# Shaping a minibinder for the DRBM domain of ribonuclease 3

A histidine sits on a helix beside a stretch of β-sheet, offering a ring that can both pack against its neighbours and form hydrogen bonds. It marks our site on the DRBM domain of ribonuclease 3 from *Azobacteroides pseudotrichonymphae* genomovar. CFP2.

Here is the target: NFKSKLFEWCQKHKILLQFQTLENFTDNNRNVVFQIQALLNNHIAGIGIGYSKRESQQHASQMTWRKIRT

And here is the starting minibinder, 94 residues long: MSEEELEELEPSEEEAKIALRLGAKRLRTKIRGADEYLAEFLRYLAELLKKGEISEEEFKRESKKFTRLYSQLRRNYARYLRIFLKVVKEELEQ

The predicted pose of the binder on its target:
């Protein structure tokens, strides 16, 4: 679980982890699509997209974790 | 609804306000950003596949899903850019 892994890493390093919902939009089938960004100490570290806030947070965490490991 | 049909819809007052608030420069940046984020994610999925952390089936499914999602995001920003340009053109013609 990338969200949990990212949270634990941030706590260890005393980094403030926040998620901010960006503009929602509707796809061609009228499904709501969520865009969420992960912030580390107020800096944008990753952006996620998905059909729920949970999915979008997971995607954002996944992209952020990749940057930490790079 | 096709991309052409979406482009032909008259913007709501709310859509025009959003387009004006963002502006052409920010909208073009967001369009490029959508393309860049998709490419970054697809590269990451390929790395996971190579490491054996996801199956080929998972790779195909996630790649198709997120390509669709980021295409829709890109179209959304492109629509706002067209709305912005239309509103500016109309004001210049007054």
């Amino acid at each position: 679980n990338f969200k949990s892994k990212l949270f634990e890493w941030c706590q260890k390093h005393k980094i403030l982890l926040q998620f901010q919902t960006l503009e929602n939009f509707t796809d061609n089938n009228r499904n709501v699509v969520f865009q969420i960004q992960a912030l580390l100490n107020n800096h944008i570290a990753g952006i996620g997209i998905g059909y729920s806030k949970r999915e979008s947070q997971q995607h954002a965490s996944q992209m952020t974790w990749r940057k930490i490991r790079t | 609804m096709s991309e052409e049909e979406l482009e032909e819809l008259e913007p709501s007052e709310e859509e025009a306000k959003i387009a004006l608030r963002l502006g052409a420069k920010r909208l073009r940046t967001k369009i490029r950003g959508a393309d860049e984020y998709l490419a970054e994610f697809l590269r990451y999925l390929a790395e996971l596949l190579k490491k054996g952390e996801i199956s080929e089936e998972e790779f195909k499914r996630e790649s198709k899903k997120f390509t669709r999602l980021y295409s829709q995001l890109r179209r959304n920003y492109a629509r706002y850019l067209r709305i912005f340009l239309k509103v500016v053109k109309e004001e210049l013609e007054q």

Every structure, and every verdict on whether binding rises, falls or holds steady, is computed rather than measured. The binder meets the target mainly through its third and fourth helices. At each step we make one mutation in the best design so far, the parent, and compare the two.

## Step 1: L73F

We begin on helix 4 with L73F, which is expected to hurt badly. The parent's leucine nestles against the target's F25, Q35 and I49, while the variant cannot be placed reliably on the target. Perhaps a rigid ring fits this spot poorly. We keep leucine.

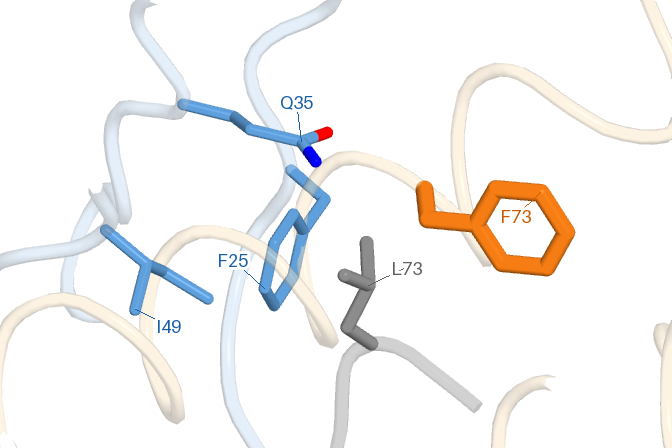
L73F laid onto the parent's pose, with the old side chain gray, the new one orange, and target residues F25, Q35 and I49 blue. The close-ups each come from a single predicted structure, whose polar contacts are dashed; only those that persist from model to model count as bonds in the text.

## Step 2: F41E

On helix 3, F41E is expected to help a great deal. Phenylalanine lies against the target's H59, Q62 and M63; glutamate concentrates on H59, our histidine, and hydrogen-bonds to it. That polar pairing plausibly suits the site better, although neighbours shift too. The binder's R43 escapes a like-charge encounter with target R66, while its E40 loses target M63 and R66. This variant becomes the parent.

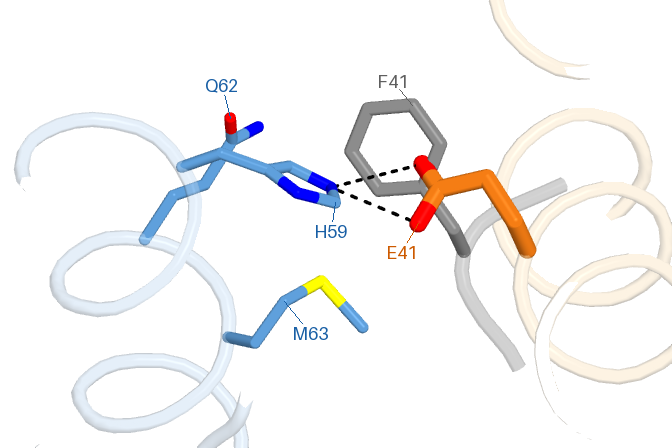
F41E with target residues H59, Q62 and M63.

## Step 3: Y44I

One turn along, Y44I is expected to hurt severely. Tyrosine rests on the target's M63 and R66, and with isoleucine the model finds no dependable arrangement. A short, branched side chain may be unable to span the gap. Tyrosine stays.

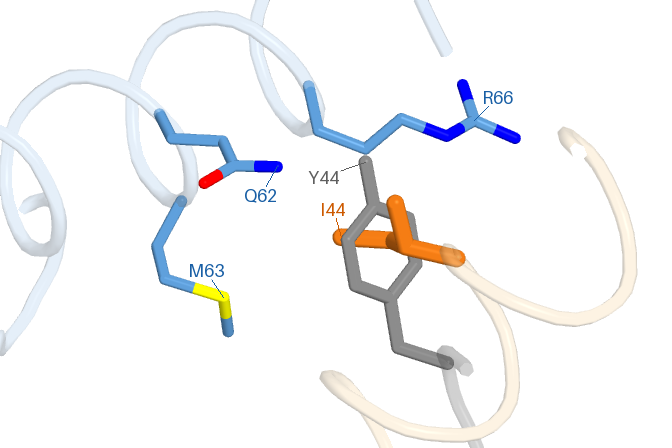
Y44I with target residues Q62, M63 and R66.

## Step 4: K30Q

We expect K30Q, also on helix 3, to hurt. Lysine touches the target's E23, whereas glutamine has no lasting partner, and the salt bridge from binder E47 to target R66 also disappears. Removing a positive charge beside an acidic residue is a likely cost, so we keep lysine.

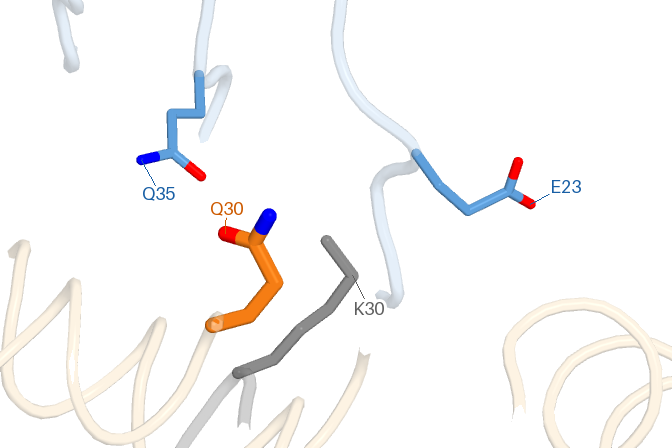
K30Q with target residues E23 and Q35.

## Step 5: E47Y

E47Y is expected to hurt. This helix 3 glutamate forms a salt bridge with the target's R66, and tyrosine offers no stable contact in exchange. The binder's E40 picks up that arginine, apparently without making up the loss. The parent stands.

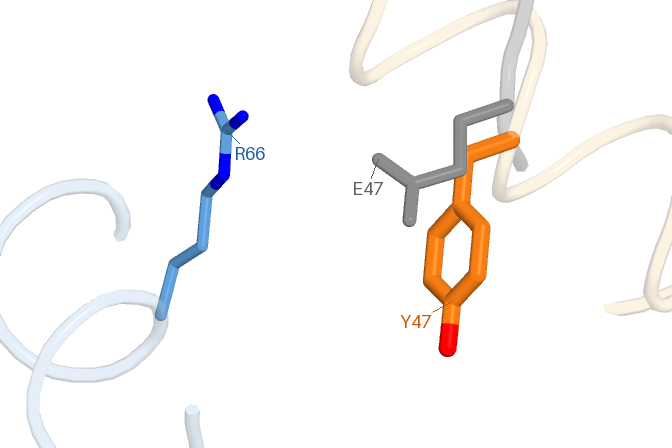
E47Y with target residue R66.

## Step 6: R68P

Back on helix 4, R68P is expected to hurt a lot. Arginine hydrogen-bonds to the target's Y51, while the proline variant has no trustworthy placement. Proline lacks the backbone amide hydrogen that a helix relies on, so the damage may extend well beyond one bond. We keep arginine.

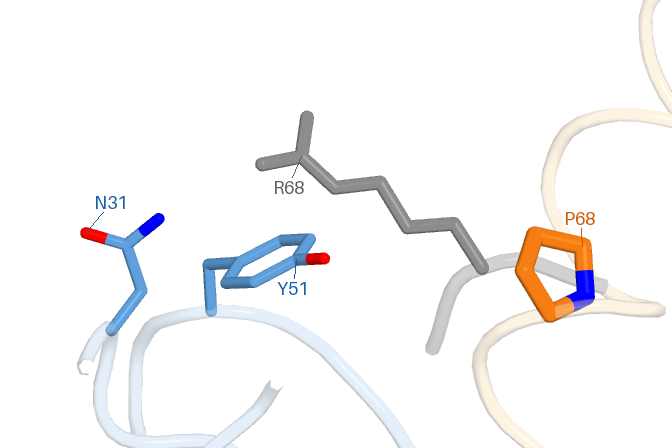
R68P with target residues N31 and Y51.

## Step 7: Q72A

Trimming a helix 4 side chain with Q72A is expected to help. Glutamine leans on the target's V33, and alanine meets its F25 instead. Binder E41 gains a salt bridge to target R66 as binder E47 loses its own, and the binder's Y37 and Y44 give up some packing. The smaller residue may let the helices settle differently. We carry Q72A forward with F41E.

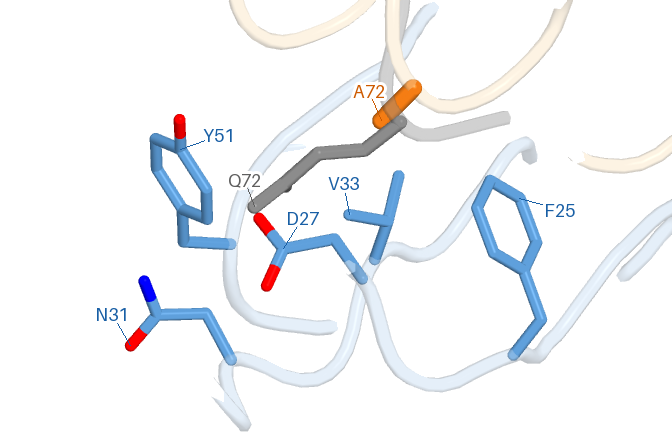
Q72A with target residues F25, D27, N31, V33 and Y51.

## Step 8: F66Y

F66Y is expected to leave binding about the same. Either ring, projecting from helix 4, lies against the target's I49 and H59. The added hydroxyl seems tolerated but unrewarded, and the parent keeps phenylalanine.

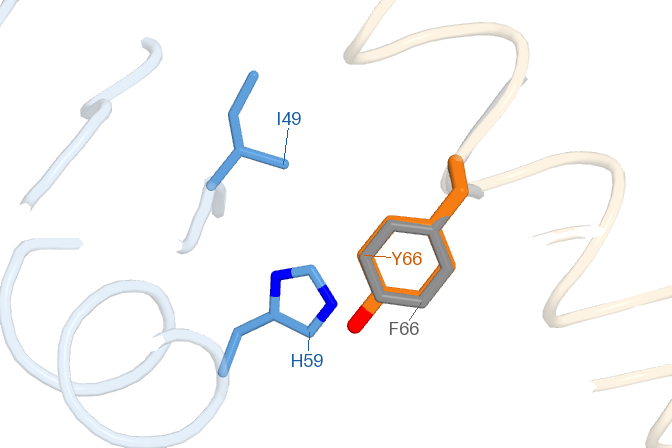
F66Y with target residues I49 and H59.

## Step 9: L69A

L69A is expected to hurt. From helix 4, leucine covers the target's V33, I49, G50 and Y51. Alanine retains I49 and Y51 and adds a backbone hydrogen bond with the latter, which apparently cannot repay the lost nonpolar coverage. Leucine stays.

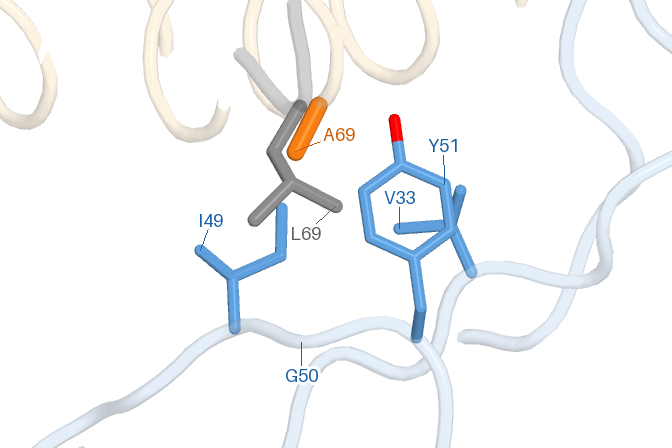
L69A with target residues V33, I49, G50 and Y51.

## Step 10: L73R

Now take L73R, which is expected to help. Leucine's packing against the target's E23, F25 and I49 gives way to a hydrogen bond with its Q35. The binder's R75 and N76 also gain hydrogen bonds to the backbone of target T26, and binder Y77 meets target F25. The benefit may come from this whole network. L73R joins the parent.

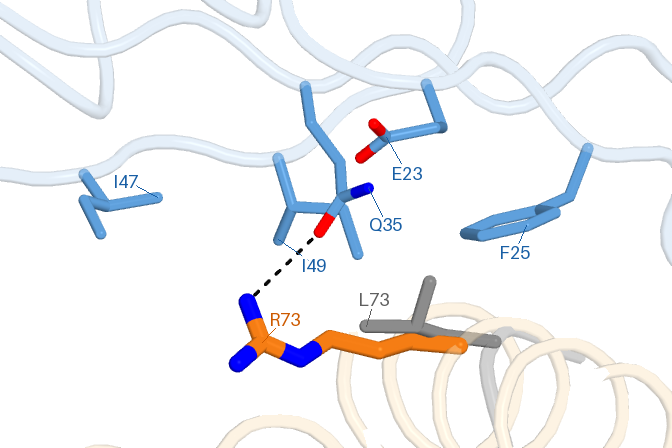
L73R with target residues E23, F25, Q35, I47 and I49.

## Step 11: Y37F

We expect little change from Y37F on helix 3. Tyrosine only grazes the target's I47 and M63; phenylalanine sits more fully on I47, to no clear advantage. The hydroxyl looks dispensable, but the parent stays as it is.

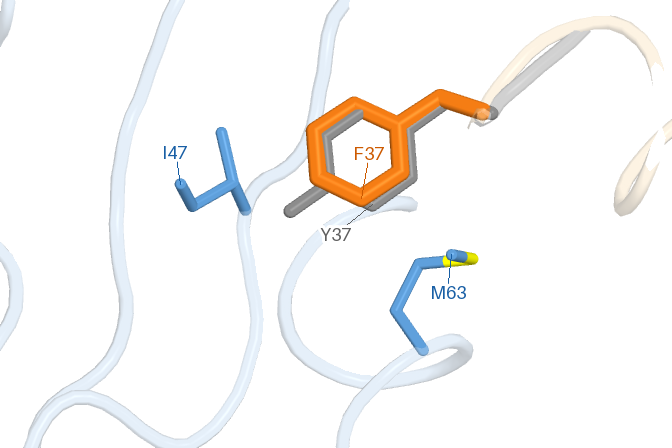
Y37F with target residues I47 and M63.

## Step 12: Y77L

On helix 4, Y77L is expected to hurt. Tyrosine hydrogen-bonds to the target's E23 and Q35 while lying against its E23 and F25. Leucine sustains none of this. The binder's A72 and R73 pick up target F25, but its Y80 loses that ring and its N76 loses target T26. Nonpolar bulk alone seems insufficient, so we keep tyrosine.

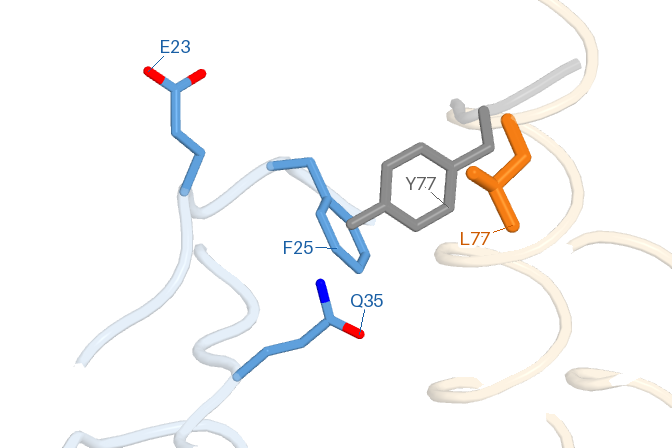
Y77L with target residues E23, F25 and Q35.

## Step 13: F66R

F66R is expected to hurt greatly. The new arginine looks well connected, with a salt bridge to the target's E55 and both packing and a hydrogen bond to its H59. Yet phenylalanine's contact with target I49 is gone. Since tyrosine is tolerated here, an aromatic face probably matters more than added polar bonds. Phenylalanine stays.

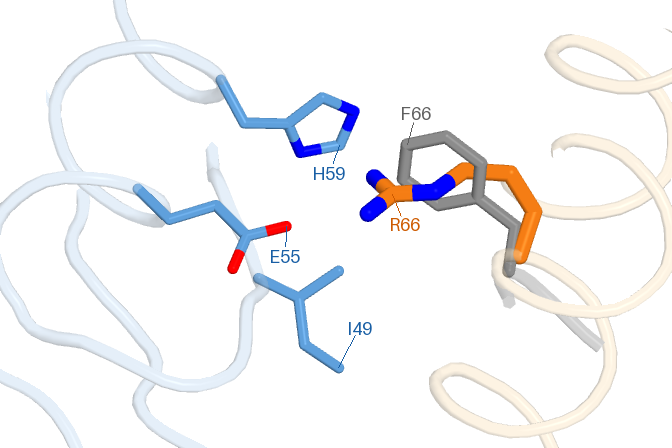
F66R with target residues I49, E55 and H59.

## Step 14: L69M

L69M is expected to be roughly neutral. Methionine covers the target's V33, I49, G50 and Y51 just as leucine does, suggesting that this patch accepts either shape of sizeable nonpolar side chain. We stay with leucine.

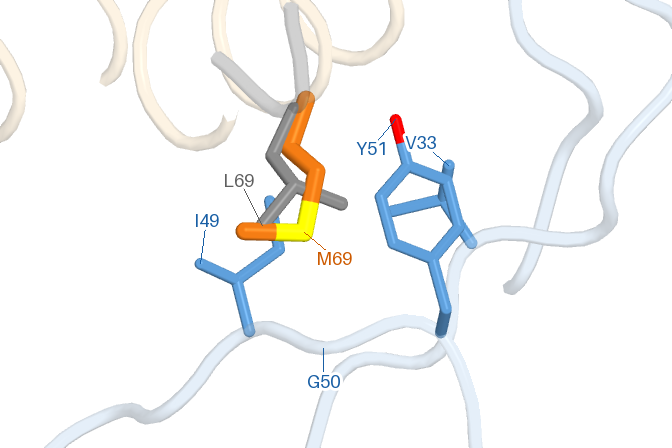
L69M with target residues V33, I49, G50 and Y51.

## Step 15: Y77Q

We expect Y77Q to hurt badly. Glutamine can form hydrogen bonds in principle, but here it holds none of tyrosine's contacts with the target's E23, F25 and Q35. The neighbours rearrange as they do with leucine. Polarity without the ring's reach and surface seems a poor substitute, and the parent stands.

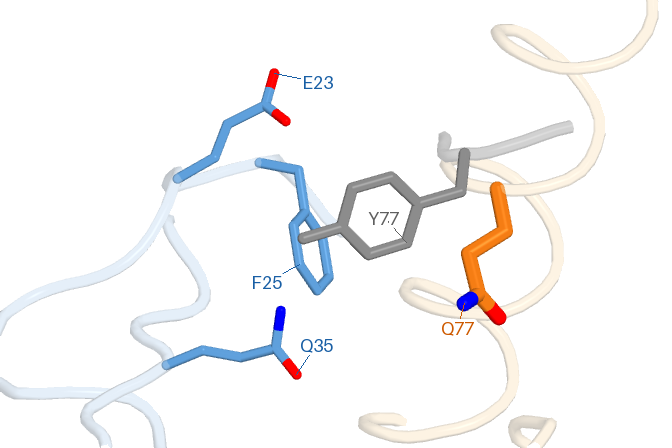
Y77Q with target residues E23, F25 and Q35.

## Step 16: Y77R

Y77R is expected to hurt severely. You might picture a salt bridge to the target's E23, but arginine merely brushes E23 and Q35 and leaves F25. The binder's R75 and N76 both lose their bonds to target T26. Length and charge apparently cannot replace the ring, so tyrosine remains.

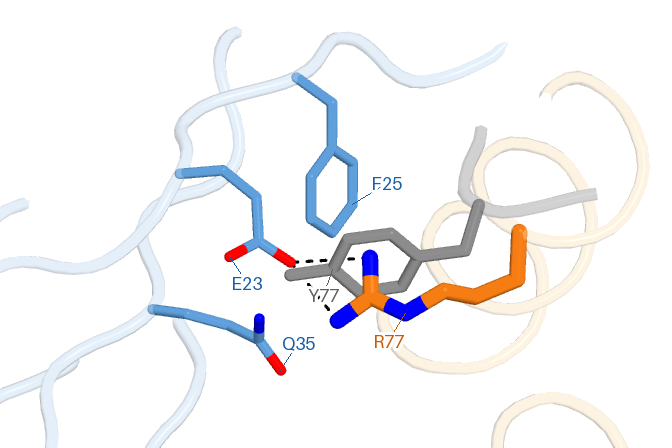
Y77R with target residues E23, F25 and Q35.

## Step 17: L69A

In a parent that now carries R73, L69A is expected to hurt a great deal, more than in step 9. Of leucine's patch on the target, alanine reaches only I49, with no backbone bond to Y51 this time. Binder N76 and Y80 also lose target T26 and F25, respectively. A mutation's cost seems to depend on its surroundings. We keep leucine.

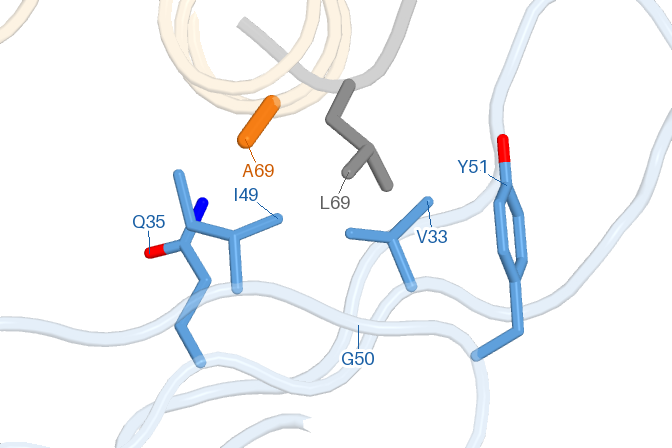
L69A with target residues V33, Q35, I49, G50 and Y51.

## Step 18: Y77I

Y77I is expected to hurt. Isoleucine loses tyrosine's hold on the target's E23, F25 and Q35, and the bonds to target T26 go too, although binder Y80 gains a hydrogen bond to target E23. The contacts do not explain why isoleucine and leucine cost less than glutamine and arginine. Tyrosine stays.

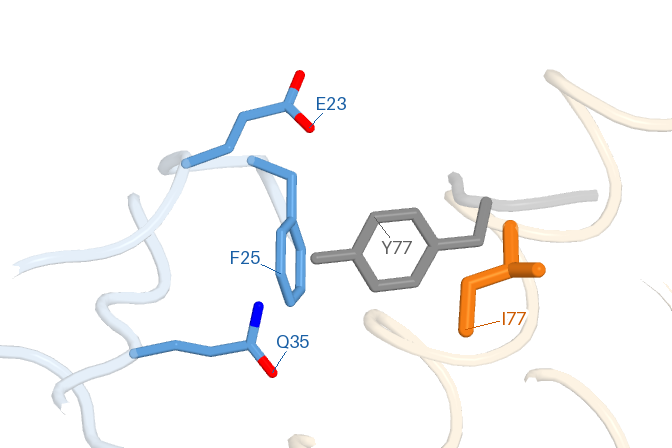
Y77I with target residues E23, F25 and Q35.

## Step 19: R73D

Reversing a charge with R73D is expected to hurt badly. Aspartate touches the target's F25 but lacks arginine's bond to Q35, and the binder's R75 and N76 let go of target T26. It is probably too short, and its charge may sit poorly near target E23. We keep arginine.

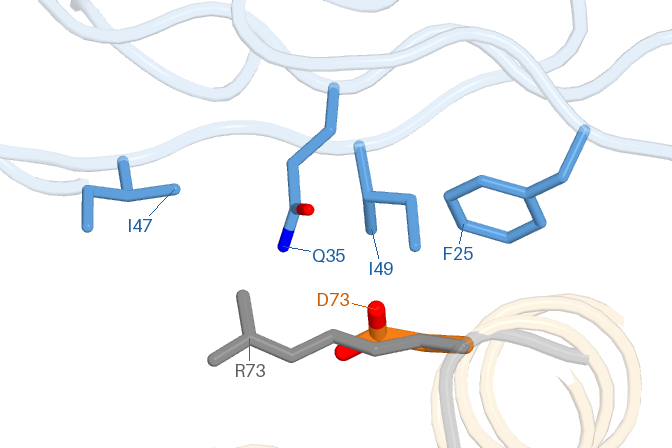
R73D with target residues F25, Q35, I47 and I49.

## F41E, Q72A and L73R together

The best design of the series carries these three mutations and is predicted to bind far better than the start.

Here is its sequence: MSEEELEELEPSEEEAKIALRLGAKRLRTKIRGADEYLAEELRYLAELLKKGEISEEEFKRESKKFTRLYSARRRNYARYLRIFLKVVKEELEQ

Its interface is modelled with confidence. Helix 3 faces the target's helix, while helix 4 supplies most of the contacts, reaching across the strands and loops.

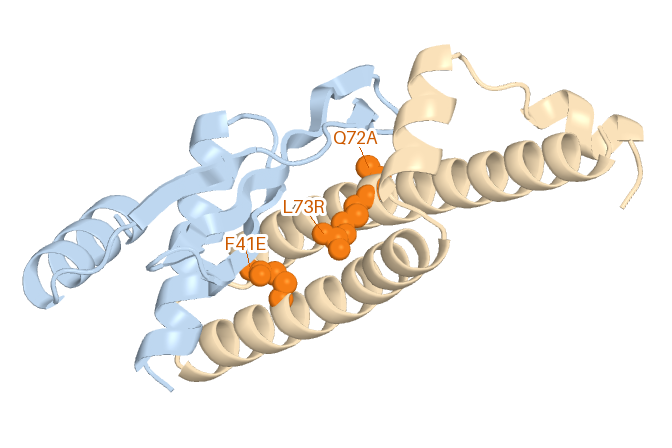
The whole final complex, with the target pale blue, the binder pale orange, and side chains that differ from the start as orange spheres.

## What this target wants

So what do the predictions favor? On binder helix 4, they favor a nonpolar centre: phenylalanine or tyrosine at 66 against the target's I49 and H59, and leucine or methionine at 69 over its V33, I49, G50 and Y51. Farther along, they prefer a small alanine at 72, arginine at 73 to reach target Q35, and tyrosine at 77, which combines packing against target F25 with hydrogen bonds to target E23 and Q35.

On binder helix 3, they favor glutamate at 41, paired with the target's H59 and R66, and tyrosine at 44 against that same arginine. In the parent where they are tested, the charged residues at binder positions 30 and 47 are also worth keeping, while position 37 later accepts either tyrosine or phenylalanine.

In the binder, the predictions argue against proline at 68, isoleucine at 44, arginine at 66, alanine at 69, phenylalanine or aspartate at 73, and every replacement tried at 77. They favor keeping the target's nonpolar patch covered, with well-matched polar partners on either side.